Target, HPt domain-containing protein (from a Planctomycetota bacterium): MRAPAYRTLQGHIMRELIHPQTLQQLIDAVGIESTHEIADALKQTLIDFRDALPNMNAEEMGKRAHALKGSTSYLGTEALQQRAIAADTAHKDGDEALMREQLQALAALVDPSLAALDQALKDNSPP
Starting binder, a nanobody numbered straight along its chain: DVQLQASGGGSVQAGGSLRLSCVASQNIDNFLRMGWYRQVPGSQRERVALIGSFSTRYAGSVEGRFTISRDNAKNSIYLQMNNLKPEDSAVYYCRALGPRIYWGQGTQVTVSS

Every structure and every change in binding described here was computed by a model, and none of it was tested at the bench.

In the R95K variant, recognition of the target was predicted to be better, so Lys95 was carried forward. Residue 95 sits in CDR3. The starting Arg95 formed a salt bridge with the target's Glu37, and Lys95 formed the same one. Elsewhere in CDR3, the binder's Ile101 gained a contact with the target's Ile38. Both side chains are positively charged and suit an acidic partner, so the contacts at residue 95 itself do not explain why lysine came out ahead.

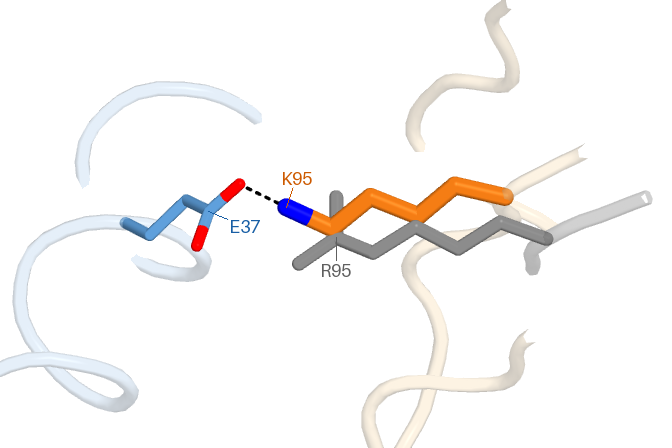
Close-up of R95K, with the old side chain in gray, the new one in orange and the target's Glu37 in blue. Throughout, dashed lines are the polar contacts of just the one model drawn; the description keeps to bonds found in a majority of the models.

The F54Y variant of this binder was, by prediction, a weaker binder than the best design so far, and Phe54 stayed. This CDR2 residue had lain against the target's Asp48, Phe49, Ala52, Met56 and Arg64. Tyr54 kept only Asp48 and Ala52. The edit adds a single hydroxyl to the ring, and that extra polar group was probably unwelcome in a partly greasy site.

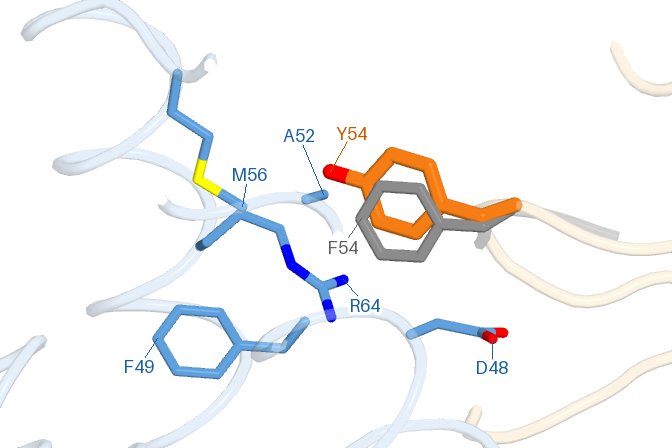
Close-up of F54Y, with the target's Asp48, Phe49, Ala52, Met56 and Arg64 drawn.

The predicted binding call for N30Y/R33N/S53P against the target was no change, and the three edits were not kept. In CDR1, the backbone of residue 30 held its hydrogen bond to the target's Tyr74, while the new Tyr30 side chain added a hydrogen bond to His66 and contact with His66 and Gly70. Against that, Asn33 nearly lost the contact Arg33 had made with Ala41, and in CDR2 Pro53 gave up Ser53's hydrogen bond to Arg64. Gains and losses may have cancelled, but the round could not separate them.

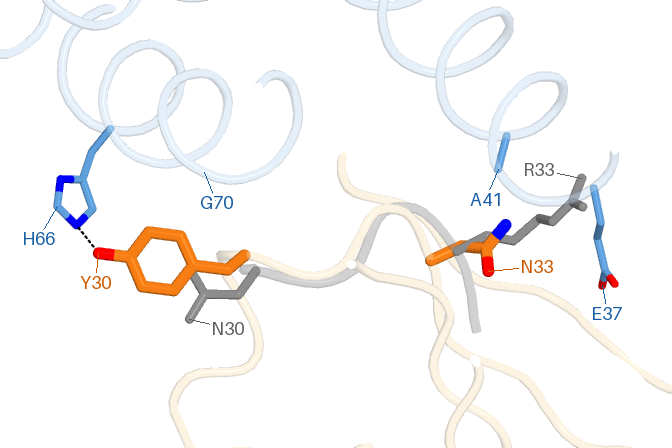
Close-up of N30Y and R33N, with the target's Glu37, Ala41, His66 and Gly70 drawn.

Looked at L32Q today. Predicted call: reduces binding, and by a wide margin. Leu32 was retained. From CDR1 it had nestled against the target's Ala41, Leu42, Thr45, Ser71 and Tyr74, with its backbone hydrogen-bonded to Thr45. With Gln32 the model could not place the binder reliably, so no new contacts can be read. The likely reason is polarity: glutamine is a poor substitute for a greasy side chain lying against Ala41 and Leu42.

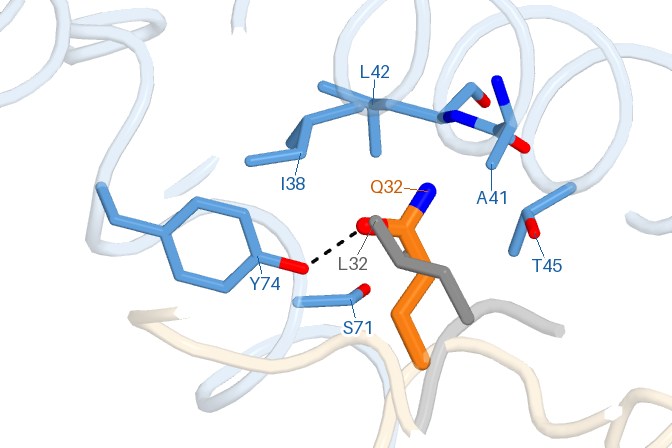
Close-up of L32Q, with the target's Ile38, Ala41, Leu42, Thr45, Ser71 and Tyr74 drawn.

With L32H introduced, the predicted verdict for binding was a large impairment, and Leu32 again remained in the best design so far. The contacts at stake were those of the previous round, and once more the model offered no dependable placement. Histidine brings a ring, but a polar one, which may be why it could not stand in for leucine beside Ala41 and Leu42 of the target.

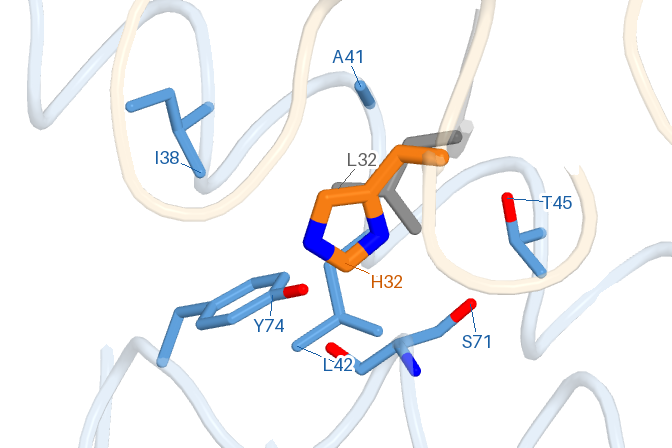
Close-up of L32H, with the target's Ile38, Ala41, Leu42, Thr45, Ser71 and Tyr74 drawn.

In the K95H variant, recognition of the target was predicted to be far poorer, and Lys95 was kept. Lys95 had held the salt bridge with the target's Glu37 from CDR3. No trustworthy placement emerged for His95. Histidine is mostly uncharged at neutral pH, so it probably could not answer Glu37 as lysine or arginine can.

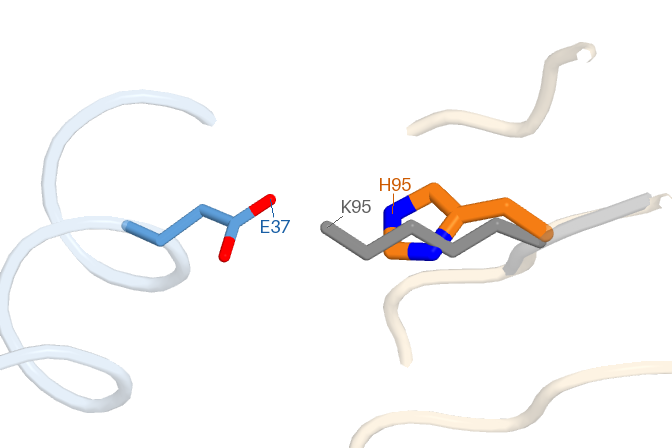
Close-up of K95H, the variant laid onto the earlier design's pose, with the target's Glu37 drawn.

The D29Q/R33H/R100Y variant of this binder was predicted to be a far weaker binder than the best design so far, which stood unchanged. Before the edits, Asp29 in CDR1 sat just within reach of the target's Ala67, Arg33 in CDR1 lay against Ala41, and Arg100 in CDR3 lay against Ala29. The variant's position could not be predicted with any assurance. Together the edits removed one acidic and two basic side chains, and that change in charge may have mattered, but nothing here shows which edit did the harm.

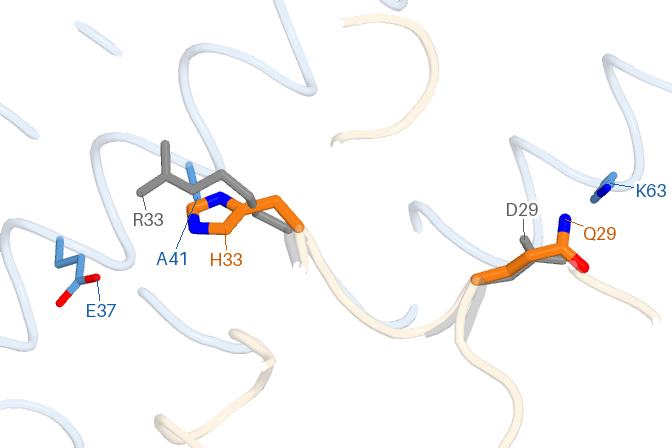
Close-up of R33H and D29Q, the variant laid onto the earlier design's pose, with the target's Glu37, Ala41 and Lys63 drawn.

The predicted binding call for L32T/F54M/K95S against the target was a loss, and a large one. None of the edits was carried forward. They altered three contact points at once: Leu32 against the patch around the target's Ala41 and Leu42, Phe54 against the patch around Phe49 and Met56, and Lys95 in its salt bridge with Glu37. The model found no pose it could stand behind. Serine carries no charge to pair with Glu37, which probably contributed, though the blame cannot be divided among the three.

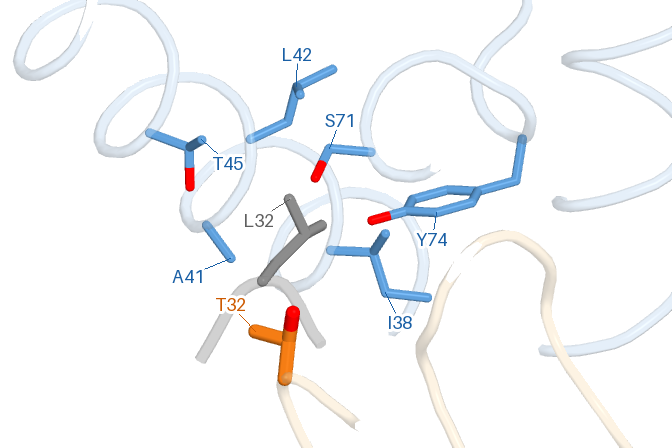
Close-up of L32T, with the target's Ile38, Ala41, Leu42, Thr45, Ser71 and Tyr74 drawn.

Looked at N30Y/G52N/S53P today. Predicted call: enhances binding. All three edits joined the best design so far. In CDR2, Gly52 had made no lasting contact, while Asn52 formed a hydrogen bond with the target's Asp48. Pro53 lay against Arg64, where Ser53 had hydrogen-bonded to it. In CDR1, Tyr30 only grazed Ser71 and Tyr74, and the earlier backbone hydrogen bond to Tyr74 was no longer seen. Asn52 offers a polar partner to an acid, a plausible source of the gain. N30Y and S53P had made no difference alongside R33N, but no round tested G52N alone.

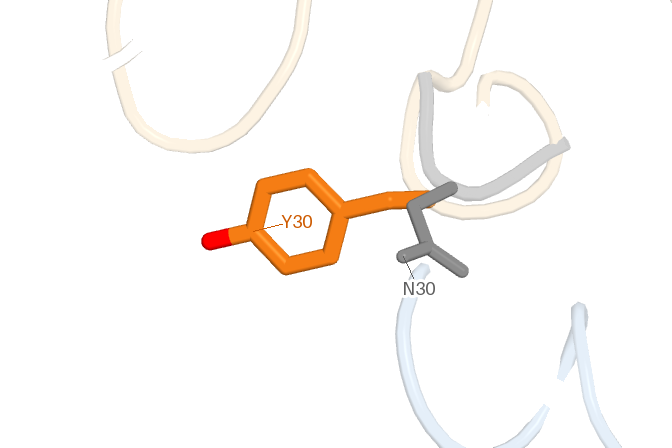
Close-up of N30Y, with no target residue close enough to be drawn.

With G98R introduced, the predicted verdict for binding was impairment, and Gly98 was kept. Gly98, in CDR3, had sat lightly near the target's Ile38 and Tyr74. Arg98 made no lasting contact of its own, and neighbors suffered: the binder's Leu32 lost Ser71 and Tyr74, and its Phe54 lost Met56. Arginine is far bulkier than glycine, so crowding is the likely cause.

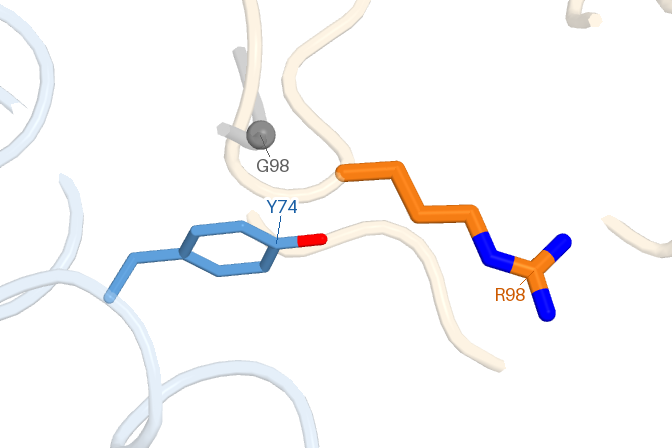
Close-up of G98R, with the target's Tyr74 drawn.

In the Y30R/N52D/P99L variant, recognition of the target was predicted to be far poorer, and all three edits were dropped. Arg30 had a backbone hydrogen bond to the target's Tyr74, Leu99 still touched Tyr74 as Pro99 had, and the binder's Leu97 gained Ile38. But Asp52 replaced a hydrogen bond to Asp48 with a second negative charge nearby. Leu32's backbone hydrogen bond to Thr45, Pro53's contact with Arg64 and Phe54's with Met56 also disappeared. Repulsion between the two acids probably hurt, although the other edits may share the blame.

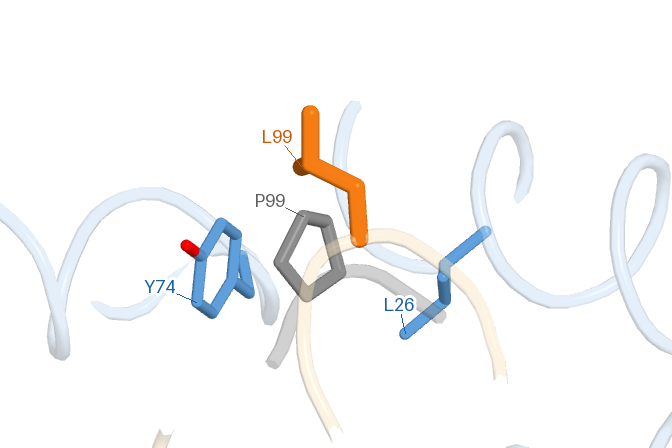
Close-up of P99L, with the target's Leu26 and Tyr74 drawn.

The P53D/F54L/K95R variant of this binder was predicted to be a far weaker binder than the best design so far, which carried on as before. Asp53 still touched the target's Arg64, and Arg95 still made the salt bridge with Glu37. The visible damage was at residue 54: Phe54 had reached Thr45, Asp48, Phe49, Met56 and Arg64, while Leu54 reached only Asp48. Leucine is smaller and lacks the aromatic ring, so it probably covered less of this site. The three edits were not tested apart.

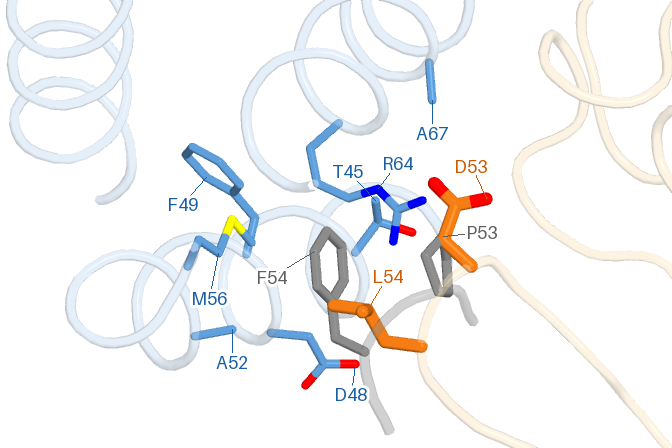
Close-up of F54L and P53D, with the target's Thr45, Asp48, Phe49, Ala52, Met56, Arg64 and Ala67 drawn.

The predicted binding call for D29N against the target was a loss, so Asp29 stayed. In the best design so far, this CDR1 residue formed a salt bridge with the target's Arg64 and rested on Ala67. Asn29 had no salt bridge and only brushed Ala67. Asparagine is close to aspartate in size but uncharged, so the missing charge is the likeliest reason.

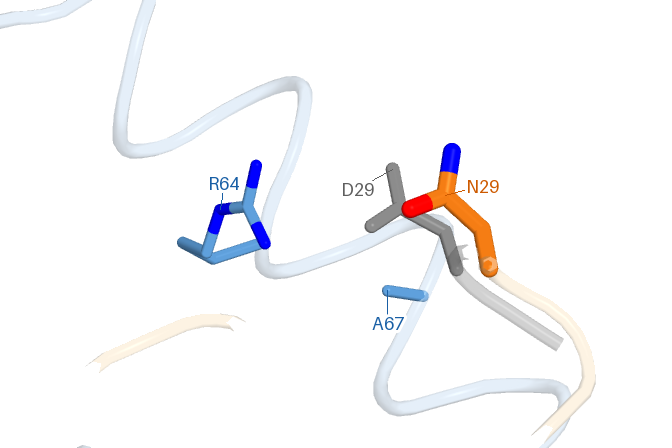
Close-up of D29N, with the target's Arg64 and Ala67 drawn.

Looked at L97K today. Predicted call: reduces binding, by a large step. Leu97 was kept. This CDR3 residue had lain against the target's Glu37. A lysine there might seem a natural match for an acid, yet the model could not settle on a placement. Lys95 already paired with Glu37, so a second positive charge may have added little while costing a greasy side chain.

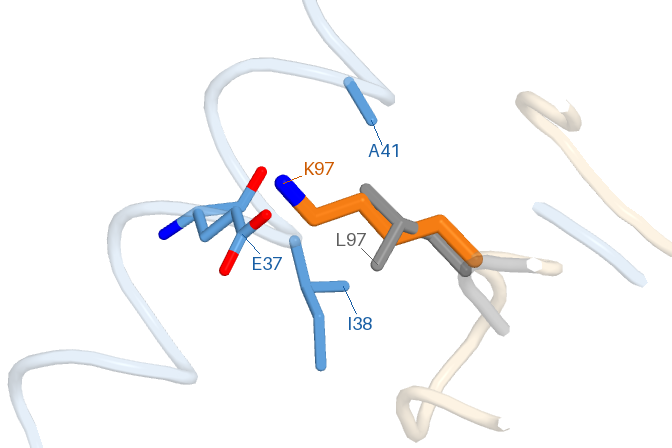
Close-up of L97K, the variant laid onto the earlier design's pose, with the target's Glu37, Ile38 and Ala41 drawn.

With L32I introduced, the predicted verdict for binding was improvement, and Ile32 entered the best design so far. It kept Leu32's contacts with the target's Ala41, Leu42, Ser71 and Tyr74, though not the one with Ile38. Its backbone held the hydrogen bond to Thr45 and gained one to Tyr74. In CDR2, Asn52 now also touched Thr45, and Phe54 reached Leu68. Isoleucine is as greasy as leucine but differently branched, and that shape may have suited the site slightly better.

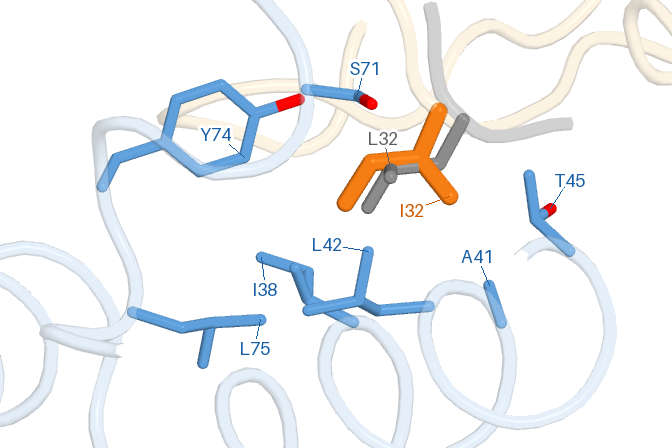
Close-up of L32I, with the target's Ile38, Ala41, Leu42, Thr45, Ser71, Tyr74 and Leu75 drawn.

In the F54Q variant, recognition of the target was predicted to be far poorer, and Phe54 remained. It had been touching the target's Thr45, Asp48, Phe49, Met56, Arg64 and Leu68. No believable placement came back for Gln54. Glutamine is polar and has no ring, so it probably could not replace phenylalanine next to Phe49, Met56 and Leu68.

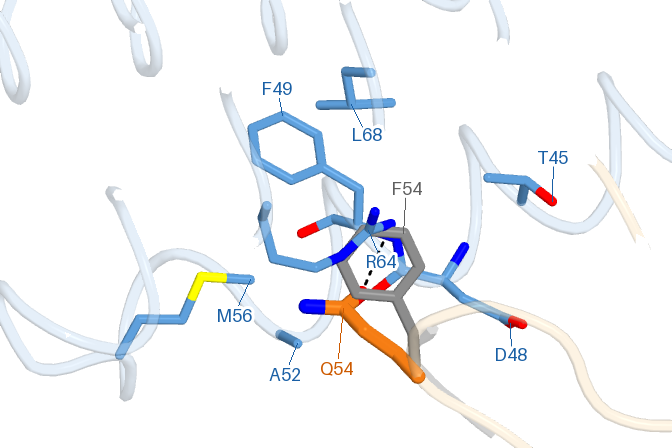
Close-up of F54Q, with the target's Thr45, Asp48, Phe49, Ala52, Met56, Arg64 and Leu68 drawn.

The Y30Q variant of this binder was predicted to be no different from the best design so far in binding, and Tyr30 was left in place. Tyr30 had touched the target's Gly70 and Tyr74, with a backbone hydrogen bond to Tyr74. Gln30 kept that hydrogen bond but lost the side-chain contacts, and Asp29 lost its contact with Ala67. Since the backbone link does not need a particular side chain, it may be what counts most here.

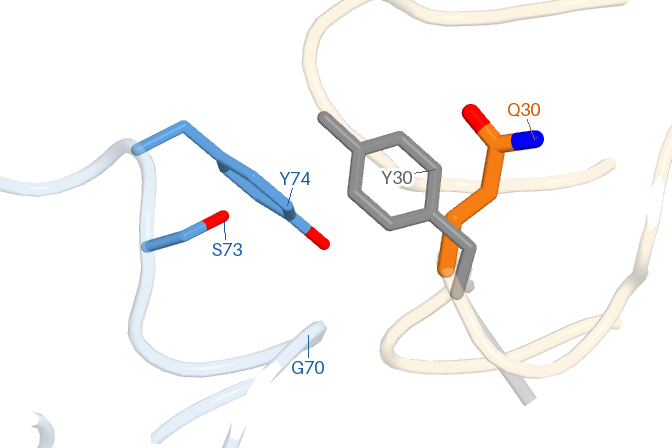
Close-up of Y30Q, with the target's Gly70, Ser73 and Tyr74 drawn.

The predicted binding call for R33F/F54K/P99F against the target was a loss, again a large one, and the best design so far was not altered. Arg33 had touched the target's Ala41, Phe54 had filled its broad CDR2 contact, and Pro99 in CDR3 had touched Tyr74. The variant could not be placed with confidence. Putting a charged lysine where Phe54 had met greasy residues probably hurt, but the round did not isolate it from the other two edits.

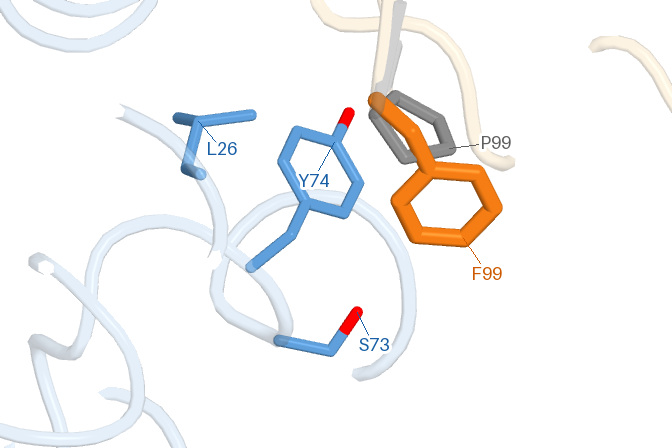
Close-up of P99F, the variant laid onto the earlier design's pose, with the target's Leu26, Ser73 and Tyr74 drawn.

The best design overall carried N30Y, L32I, G52N, S53P and R95K, and was predicted to bind far better than the starting nanobody: DVQLQASGGGSVQAGGSLRLSCVASQNIDYFIRMGWYRQVPGSQRERVALINPFSTRYAGSVEGRFTISRDNAKNSIYLQMNNLKPEDSAVYYCKALGPRIYWGQGTQVTVSS

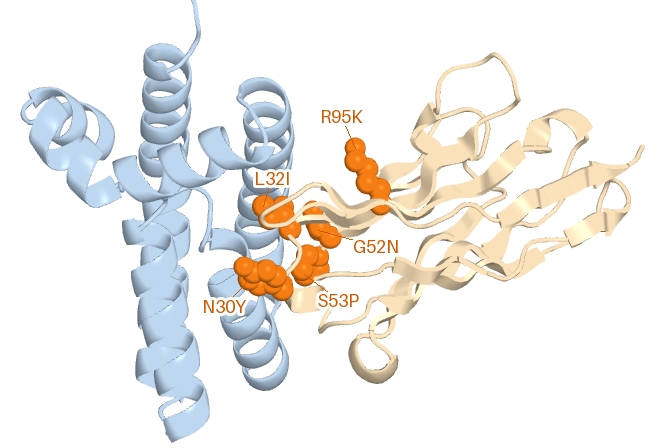
The whole final complex, with the target in pale blue, the binder in pale orange and the side chains that differ from the start as orange spheres.

For this target, the predictions favored a binder with greasy side chains at two main points. Residue 32 should be isoleucine, or leucine as second choice, against the target's Ala41, Leu42 and Tyr74; glutamine and histidine each failed there alone. Residue 54 should stay phenylalanine: tyrosine cost something and glutamine a great deal, while methionine, leucine and lysine appeared only in failed combinations. Leu97 also belonged, and lysine did not replace it.

Charge had to match the partner. Residue 95 should be positive to meet the target's Glu37, with lysine preferred to arginine in the one direct comparison and histidine to be avoided. Residue 29 should stay aspartate, facing Arg64. Near the target's Asp48, Asn52 looked useful and Asp52 risky, though both were tested only in company. The binder's Arg57 and Ser55 also engaged Asp48 in the final model but were never varied.

Gly98 should stay small. Residue 30 was more forgiving, with tyrosine and glutamine predicted equal. Pro53 came in with a successful group, so its own share is unknown. Changes at Arg33, Pro99 and Arg100 were tried only in groups, none of which helped, so keeping those residues is the cautious choice rather than a proven need.